Sequence changes in a minibinder against deoxyribose-phosphate aldolase

The binder covers a largely helical surface of deoxyribose-phosphate aldolase from Dictyoglomus turgidum, where a small hydrophobic patch lies among charged and polar side chains and adjoins a loop. The binder is a helical miniprotein of 67 residues. All structures here are computed rather than measured, and every effect on binding is a prediction drawn from them.

Target sequence: MNRYELAQKIDHTLLRPNISLLDIERLCNEAKEFGFYSVCINPYYIPYAKELLKDTKVKICTVIDFPLGASTTSMKVYQVRESLKLGAEEFDMVINIGALKDKKRDYLISEIREVVKAAEGKVVKVIIETCYLTDEEKIYATEIIKEGGAHFVKTSTGFGPQGATVQDVRLLKSIAGNDLKVKASGGIRTFEQALEMINAGADRIGTSSGVSIINGLGK

Starting binder sequence: DDDDDDEEDREEFAEMARRFVRNMKENDGDPEAAREFIEELREEYSGNEDVFEDFEEFAEEKIKRYQ

Predicted structure:
């Protein structure tokens, strides 16, 4: 895997609440310089990133109901619609974890379908927050996401006590099959960690350490 | 070649993983019961050593981290 191929698997991420426009500018400049697939940012920053990334191939990914996932379906749909108007091209929505533990299958499928519809053909990734789930719940959530018609299952918000693990990525990818992609996120900081996740089946990496990861290739 | 083989490997891994996860829950994470079940799966899925090796790594990690 060459440097460009690795960079094209990276959603270069900055989601901390205590950042400035200068931090977003740096993130966008790094994405352009290193050829990252996207920047992943909170919705407030989308118009600024759109201006900085115009005339480039770098995509704008944003987050929906992040990081808790416990809002109503209509609130999640509203966030998708507003973020789409602002210029978002991919949407990382947090699943309702409580509804998942309550086994509210039809509620979760319906919510995902409504979010996918609101995204108007753009990529929707569903964050399940693996650190809060049993392995049974990870399997169950992935099946729900497939039924709902989202495009990715994503491991982690990055705000939980643990991020992605290699074995969770393997599990998710095995259930996802060819119908659903996997994004690994949370605590992925080195080239070796990124490579392990990719080898386990991750189709995308969410990380704030994209520069370090790329600079670790060939070392 | 590669895409078809990868999909079949993922499906086989998924089948073993589902059965293993159920076994762990039914036995409340008992390591001895879990490892005994790994050996049962080894006999049943002996035709694809690489997939089973990946599954065994998964299963051993889950034994260590059972909640």
């Amino acid at each position: 895997m060459n440097r460009y191929e690795l960079a094209q698997k990276i959603d270069h991420t900055l989601l901390r609440p205590n950042i400035s426009l200068l931090d977003i500018e740096r993130l966008c400049n790094e994405a352009k310089e290193f050829g990252f697939y996207s920047v992943c940012i909170n919705p407030y920053y989308i118009p600024y990133a759109k201006e900085l990334l115009k005339d480039t191939k770098v995509k704008i990914c944003t987050v929906i109901d992040f990081p808790l996932g416990a809002s109503t379906t209509s609130m999640k749909v509203y966030q998708v619609r507003e973020s789409l108007k602002l210029g978002a091209e991919e949407f990382d929505m947090v699943i309702n974890i409580g509804a998942l533990k309550d086994k509210k299958r039809d509620y979760l499928i319906s919510e995902i379908r409504e979010v996918v519809k609101a995204a108007e053909g753009k990529v929707v990734k569903v964050i399940i927050e693996t650190c809060y789930l049993t392995d049974e719940e990870k399997i169950y959530a992935t099946e729900i996401i497939k039924e709902g018609g989202a495009h990715f299952v994503k491991t982690s918000t990055g705000f939980g006590p643990q991020g992605a693990t290699v074995q969770d990525v393997r599990l998710l990818k095995s259930i996802a099959g060819n119908d659903l992609k996997v994004k690994a996120s949370g605590g992925i900081r080195t080239f070796e960690q990124a490579l392990e996740m990719i080898n386990a089946g991750a189709d995308r990496i969410g990380t704030s350490s994209g520069v370090s990861i790329i600079n670790g290739l060939g070392k | 070649d590669d895409d078809d083989d990868d999909e079949e490997d993922r499906e086989e891994f998924a089948e073993m993983a589902r059965r293993f996860v159920r076994n762990m829950k039914e036995n409340d994470g008992d390591p001895e019961a879990a490892r005994e079940f790994i050996e049962e799966l080894r006999e049943e899925y002996s035709g694809n050593e690489d997939v089973f090796e990946d599954f065994e790594e998964f299963a051993e990690e889950k034994i260590k981290r059972y909640q």

The target's patch comprises I139, L171 and I175. On binder helix 1, R18 and V21 meet target I139, F13 and A14 rest on target S174, and E7 reaches target N178 in the loop. On binder helix 3, F58 covers target Q167 and L171, E57 pairs with target R170, and K62 pairs with target D135 and D168. Each variant is made from the incumbent, the best design so far, which is initially this starting sequence.

Introduced into the incumbent, F13->Y/V21->L/E61->S produces a large loss in predicted binding. Originally, binder F13 lies against target R170 and S174, binder V21 against target D135, E136 and I139, and binder E61 against target Q167. The variant cannot be placed reliably on the target, so its contacts are unknown. The added hydroxyl or the longer leucine may fit poorly, but no change is tested alone, and all are dropped.

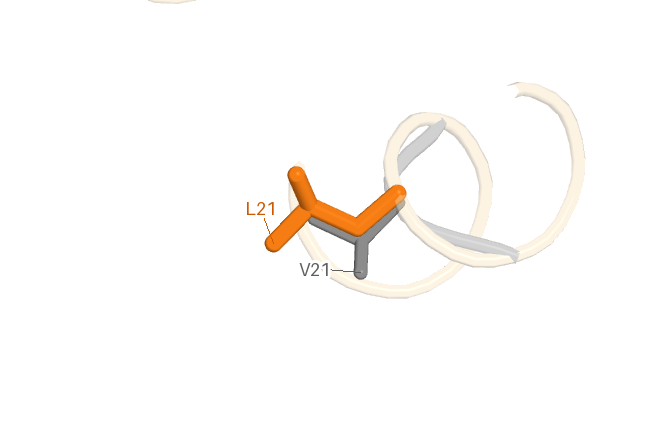
Binder V21->L is shown with the old binder laid onto the new pose, the old side chain gray and the new one orange; target residues, blue in close-ups, are too distant to be drawn. In every panel, a dashed line is a polar contact in that particular model; the text counts only contacts that most of the models share.

If A17->Y/V21->N is introduced into the binder, binding is predicted to weaken greatly. Binder A17, on helix 1, only grazes target L171, while binder V21 covers part of target I139. No dependable arrangement emerges for the new complex. Tyrosine may be too bulky for the space alanine occupies, and asparagine would set a polar amide against a hydrophobic surface. Either could account for the result, and the incumbent stands.

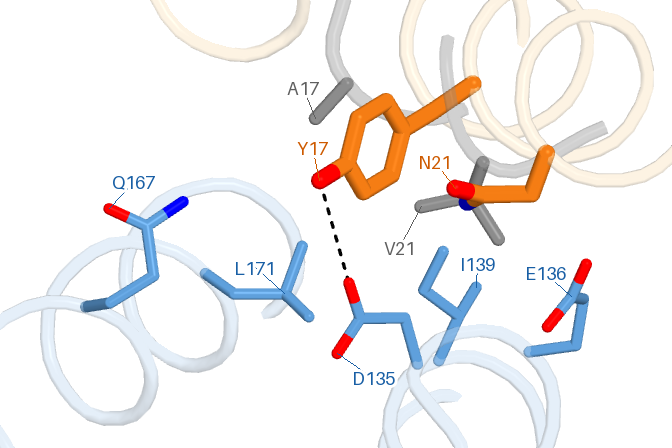
Binder V21->N and A17->Y are shown with target D135, E136, I139, Q167 and L171.

Consider R18->H/V21->F/E61->V. Relative to the incumbent, predicted affinity is sharply lowered. Binder R18 lays its side chain across target I139 and I175 and forms a salt bridge with target E143. Histidine, shorter and mostly neutral, is unlikely to do both, and phenylalanine may crowd the site of binder V21. These remain inferences, since the variant's position on the target is uncertain and binder E61 changes too. The variant is set aside.

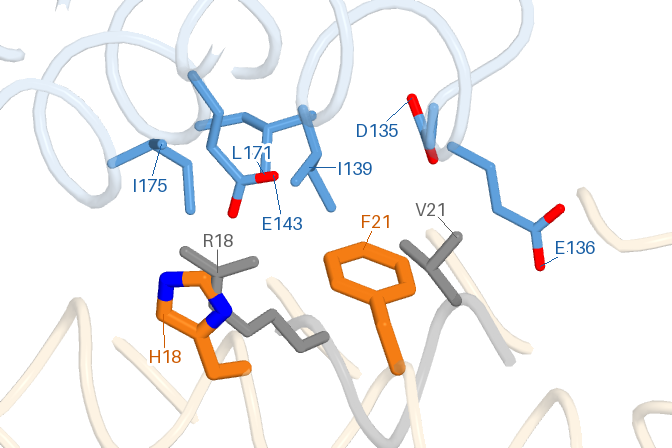
Binder V21->F and R18->H are shown with target D135, E136, I139, E143, L171 and I175.

Introduced into the incumbent, D6->E/P31->A produces no net change in predicted binding. Binder positions 6, on helix 1, and 31, on helix 2, make no lasting contact with the target before or after, which is consistent with the outcome. Neither change is kept.

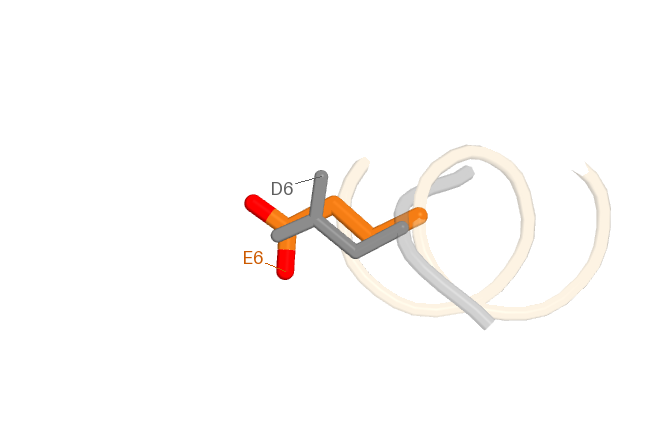
Binder D6->E is shown, with no target residue near enough to be drawn.

If E7->R/R10->N/E11->R is introduced, binding is expected to weaken. Binder E7 hydrogen-bonds to target N178, which the new arginine merely brushes. Binder position 10 shifts its contact from target K173 to S174, and position 11 stays off the interface. Elsewhere, binder R18 and K25 lose their packing against target I175 and E136, respectively, and binder E57 loses its salt bridge to target R170. Such scattered losses suggest that the changes, which include two charge reversals, alter how the binder sits. The starting design remains the incumbent.

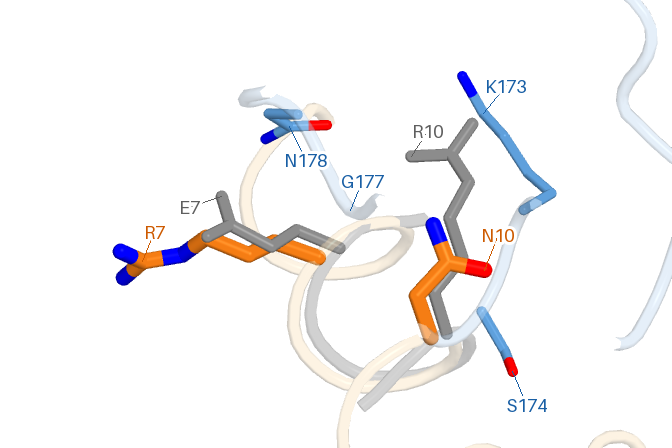
Binder R10->N and E7->R are shown with target K173, S174, G177 and N178.

Consider R10->Y/V21->I. Relative to the incumbent, predicted affinity is raised. Binder R10 touches only target K173, whereas Y10 spreads over target K173, S174 and G177. A flat, neutral ring plausibly suits this surface better than a positive side chain next to lysine. Nearby, the backbone of binder D3 gains a hydrogen bond to target N178, and binder E7 gains one to the backbone of that residue, although it also nears the like charge of target D179.

Binder I21 keeps valine's branched shape and its contacts with target D135 and E136, but leaves target I139. Binder R18 and K25 again lose their packing against target I175 and E136, so those contacts appear dispensable. The gains cluster around the tyrosine, though neither change is isolated. Both are carried forward.

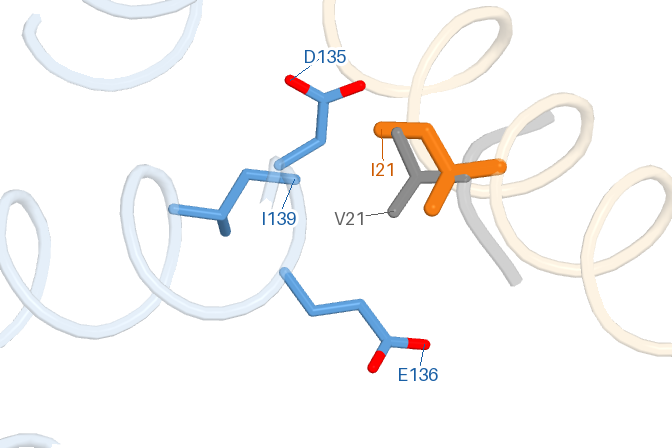
Binder V21->I is shown with target D135, E136 and I139.

Introduced into the new incumbent, E32->A/D54->E/Y66->A produces a loss in predicted binding. In the incumbent, binder D54 on helix 3 forms a salt bridge with target R170, which the longer glutamate hardly meets. The backbone of binder F58 also loses a hydrogen bond to target Q167, while binder K25 regains its packing against target E136. Helix 3 may be seated less well, but binder positions 32 and 66, although off the interface, could act through the fold. The changes are discarded.

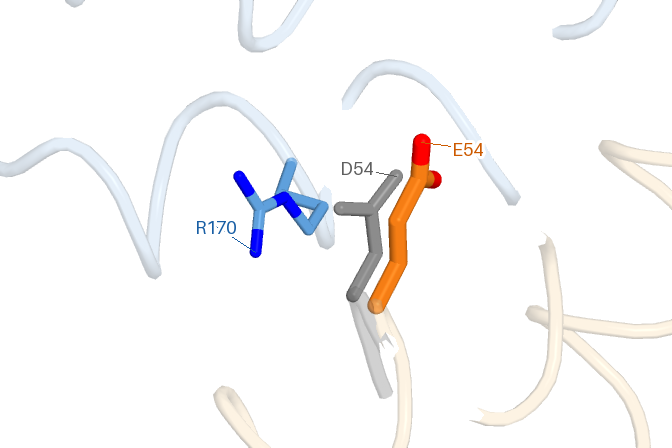
Binder D54->E is shown with target R170.

If Y10->Q/F58->N/K62->Y is introduced, modelled binding weakens severely. These changes remove the binder's ring beside the target loop, its ring over target L171, and the positive charge that pairs with target D135 and D168. The variant has no trustworthy placement, probably because several anchors disappear together, and their separate costs cannot be told apart. The incumbent is retained.

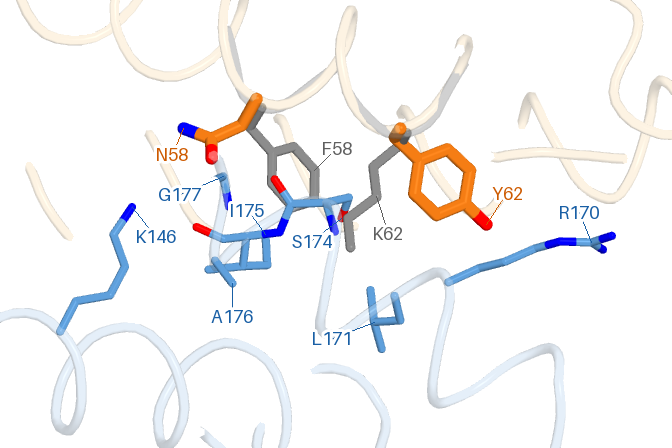
Binder F58->N and K62->Y are shown with the old binder laid onto the new pose, alongside target K146, R170, L171, S174, I175, A176 and G177.

Consider Y10->L/D54->A/E61->D. Relative to the incumbent, computed affinity is raised. Binder L10 covers the same target residues as tyrosine, and binder D61 stays against target Q167. Binder A54 gives up the salt bridge and only skims target Q167 and R170. Binder E7 loses its bond to the backbone of target N178 but also escapes the like charge of target D179. The contacts do not readily explain the gain, though they suggest that the salt bridge at binder position 54 is not essential. All three changes pass into the incumbent.

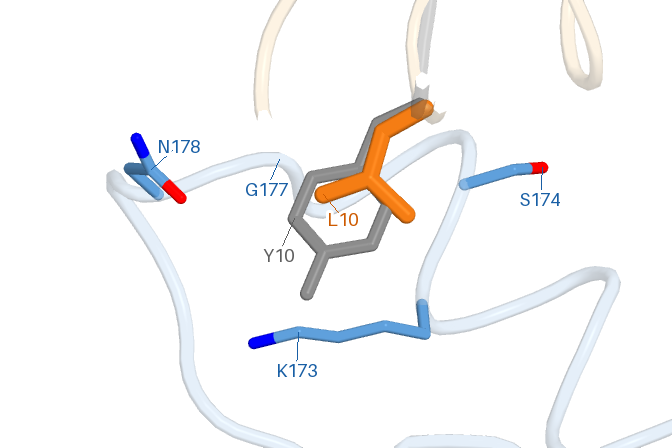
Binder Y10->L is shown with target K173, S174, G177 and N178.

Introduced into the incumbent, E8->R/A54->D/K62->R produces a gain in predicted binding. Binder D54 restores the salt bridge to target R170, and binder R8, like the glutamate before it, stays clear of the target. Binder R62 keeps lysine's salt bridges to target D135 and D168, and remains close to the positive target K138. Its broad guanidinium group may span the two acids better, but the restored pairing at binder position 54 could equally contribute. The whole set is kept.

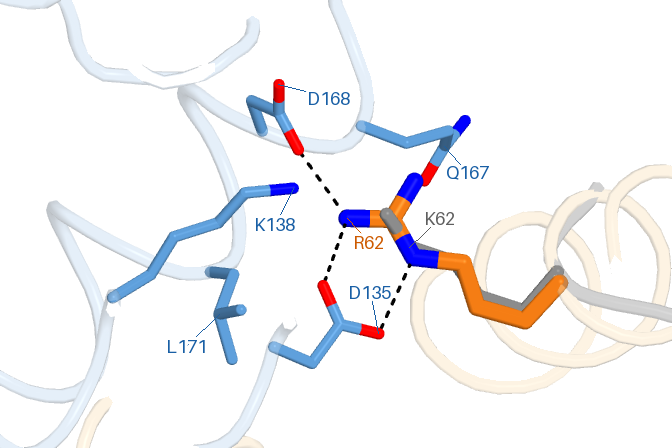
Binder K62->R is shown with target D135, K138, Q167, D168 and L171.

If L10->Y/N23->H is introduced, binding is predicted to stay about the same. Binder Y10 covers target K173, S174 and G177 as leucine does, and binder position 23 is outside the interface. The backbone-mediated hydrogen bonds linking binder D3 and E7 to target N178 return, but so does the approach of binder E7 to target D179. These effects may offset each other. The incumbent keeps L10 and N23.

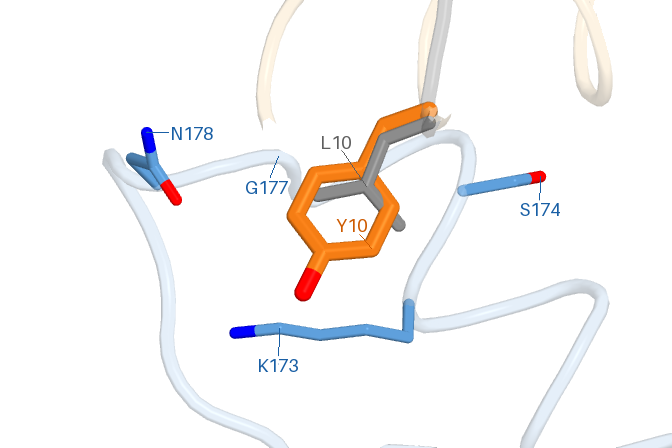
Binder L10->Y is shown with target K173, S174, G177 and N178.

Consider L10->Y/Y66->A. Relative to the incumbent, predicted affinity is slightly raised. The same hydrogen bonds to target N178 return, this time without binder E7 nearing target D179, which may explain the small advantage. Binder position 66 has no persistent contact with the target as either residue, so any contribution from it is probably indirect. Both changes are carried forward.

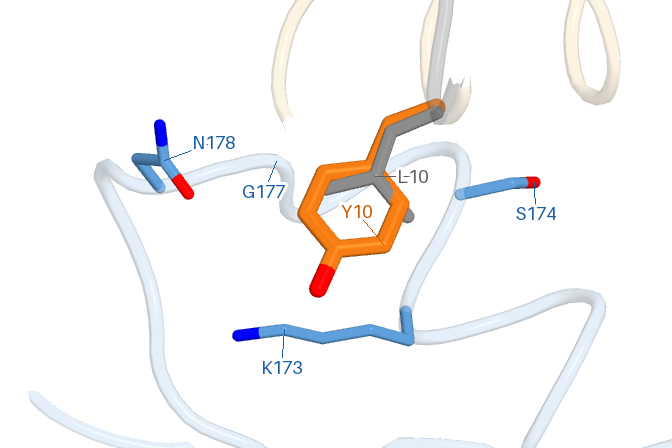
Binder L10->Y is shown beside target K173, S174, G177 and N178.

Introduced into the incumbent, E7->Q/D9->N/Y10->N produces no net change in predicted binding. Binder Q7 preserves glutamate's hydrogen bonds to target N178, so these seem not to need a charge. Binder N10 leaves target K173 and G177, stays on target S174 and hydrogen-bonds to target R170, which binder N9 now lightly contacts. Target R170 exchanges its salt bridge with binder E57 for one with binder D54. Binder D3 loses its bond to target N178, while binder K25 settles against target E136. Gains and losses apparently balance, and the incumbent stands.

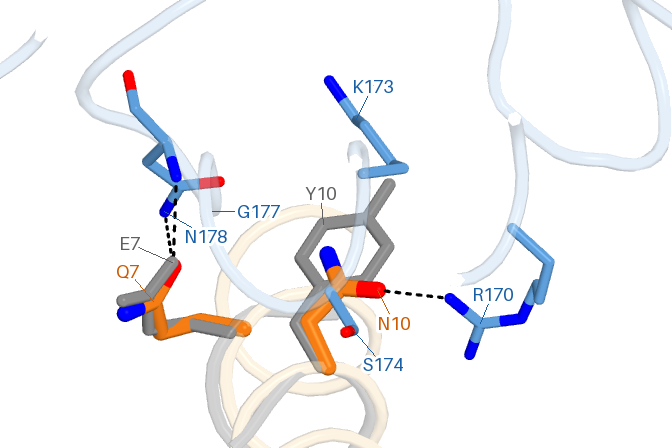
Binder Y10->N and E7->Q are shown with target R170, K173, S174, G177 and N178.

If D4->E/D50->S is introduced, binding is expected to remain much the same. Binder positions 4, on helix 1, and 50, on helix 3, do not consistently engage the target in either design. Neither change is adopted.

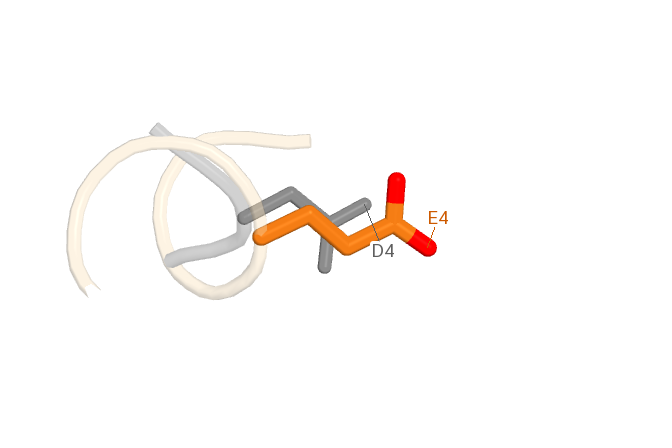
Binder D4->E is shown, with no target residue near enough to be drawn.

The best design overall carries E8->R/R10->Y/V21->I/E61->D/K62->R/Y66->A relative to the start. Its predicted binding is far better than that of the starting design, and its interface is modelled with confidence.

Final binder sequence: DDDDDDERDYEEFAEMARRFIRNMKENDGDPEAAREFIEELREEYSGNEDVFEDFEEFAEDRIKRAQ

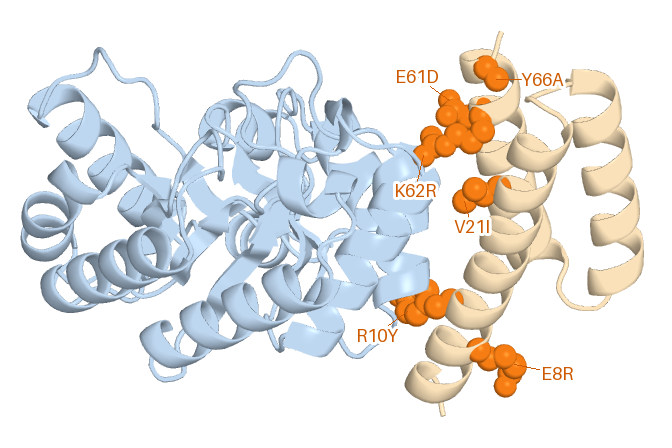
The whole final complex is shown with the target pale blue, the binder pale orange and the side chains that differ from the start as orange spheres.

The predictions favor a binder that carries the interface on helices 1 and 3. On helix 1, they favor a hydrogen-bonding side chain at position 7 for target N178, and tyrosine or leucine at position 10 over target K173, S174 and G177, although asparagine is tolerated in one combination. Binder F13 and A14 cover target S174, and binder R18 and K25 answer target E143 and E136. Binder position 21 appears to suit isoleucine or valine, both branched close to the backbone. On helix 3, the favored design has F58 over target Q167 and L171, D61 beside target Q167, D54 and E57 near target R170, and a positive residue at position 62 for target D135 and D168.

The predictions disfavor variants with leucine, asparagine or phenylalanine at binder position 21, a bulky ring at position 17, reversed charges at positions 7 and 11, or glutamate at position 54. They also disfavor those that give up binder R18, F58 or the charge at position 62. Each of these comes with other changes, so the cautions apply most firmly to the combinations tested.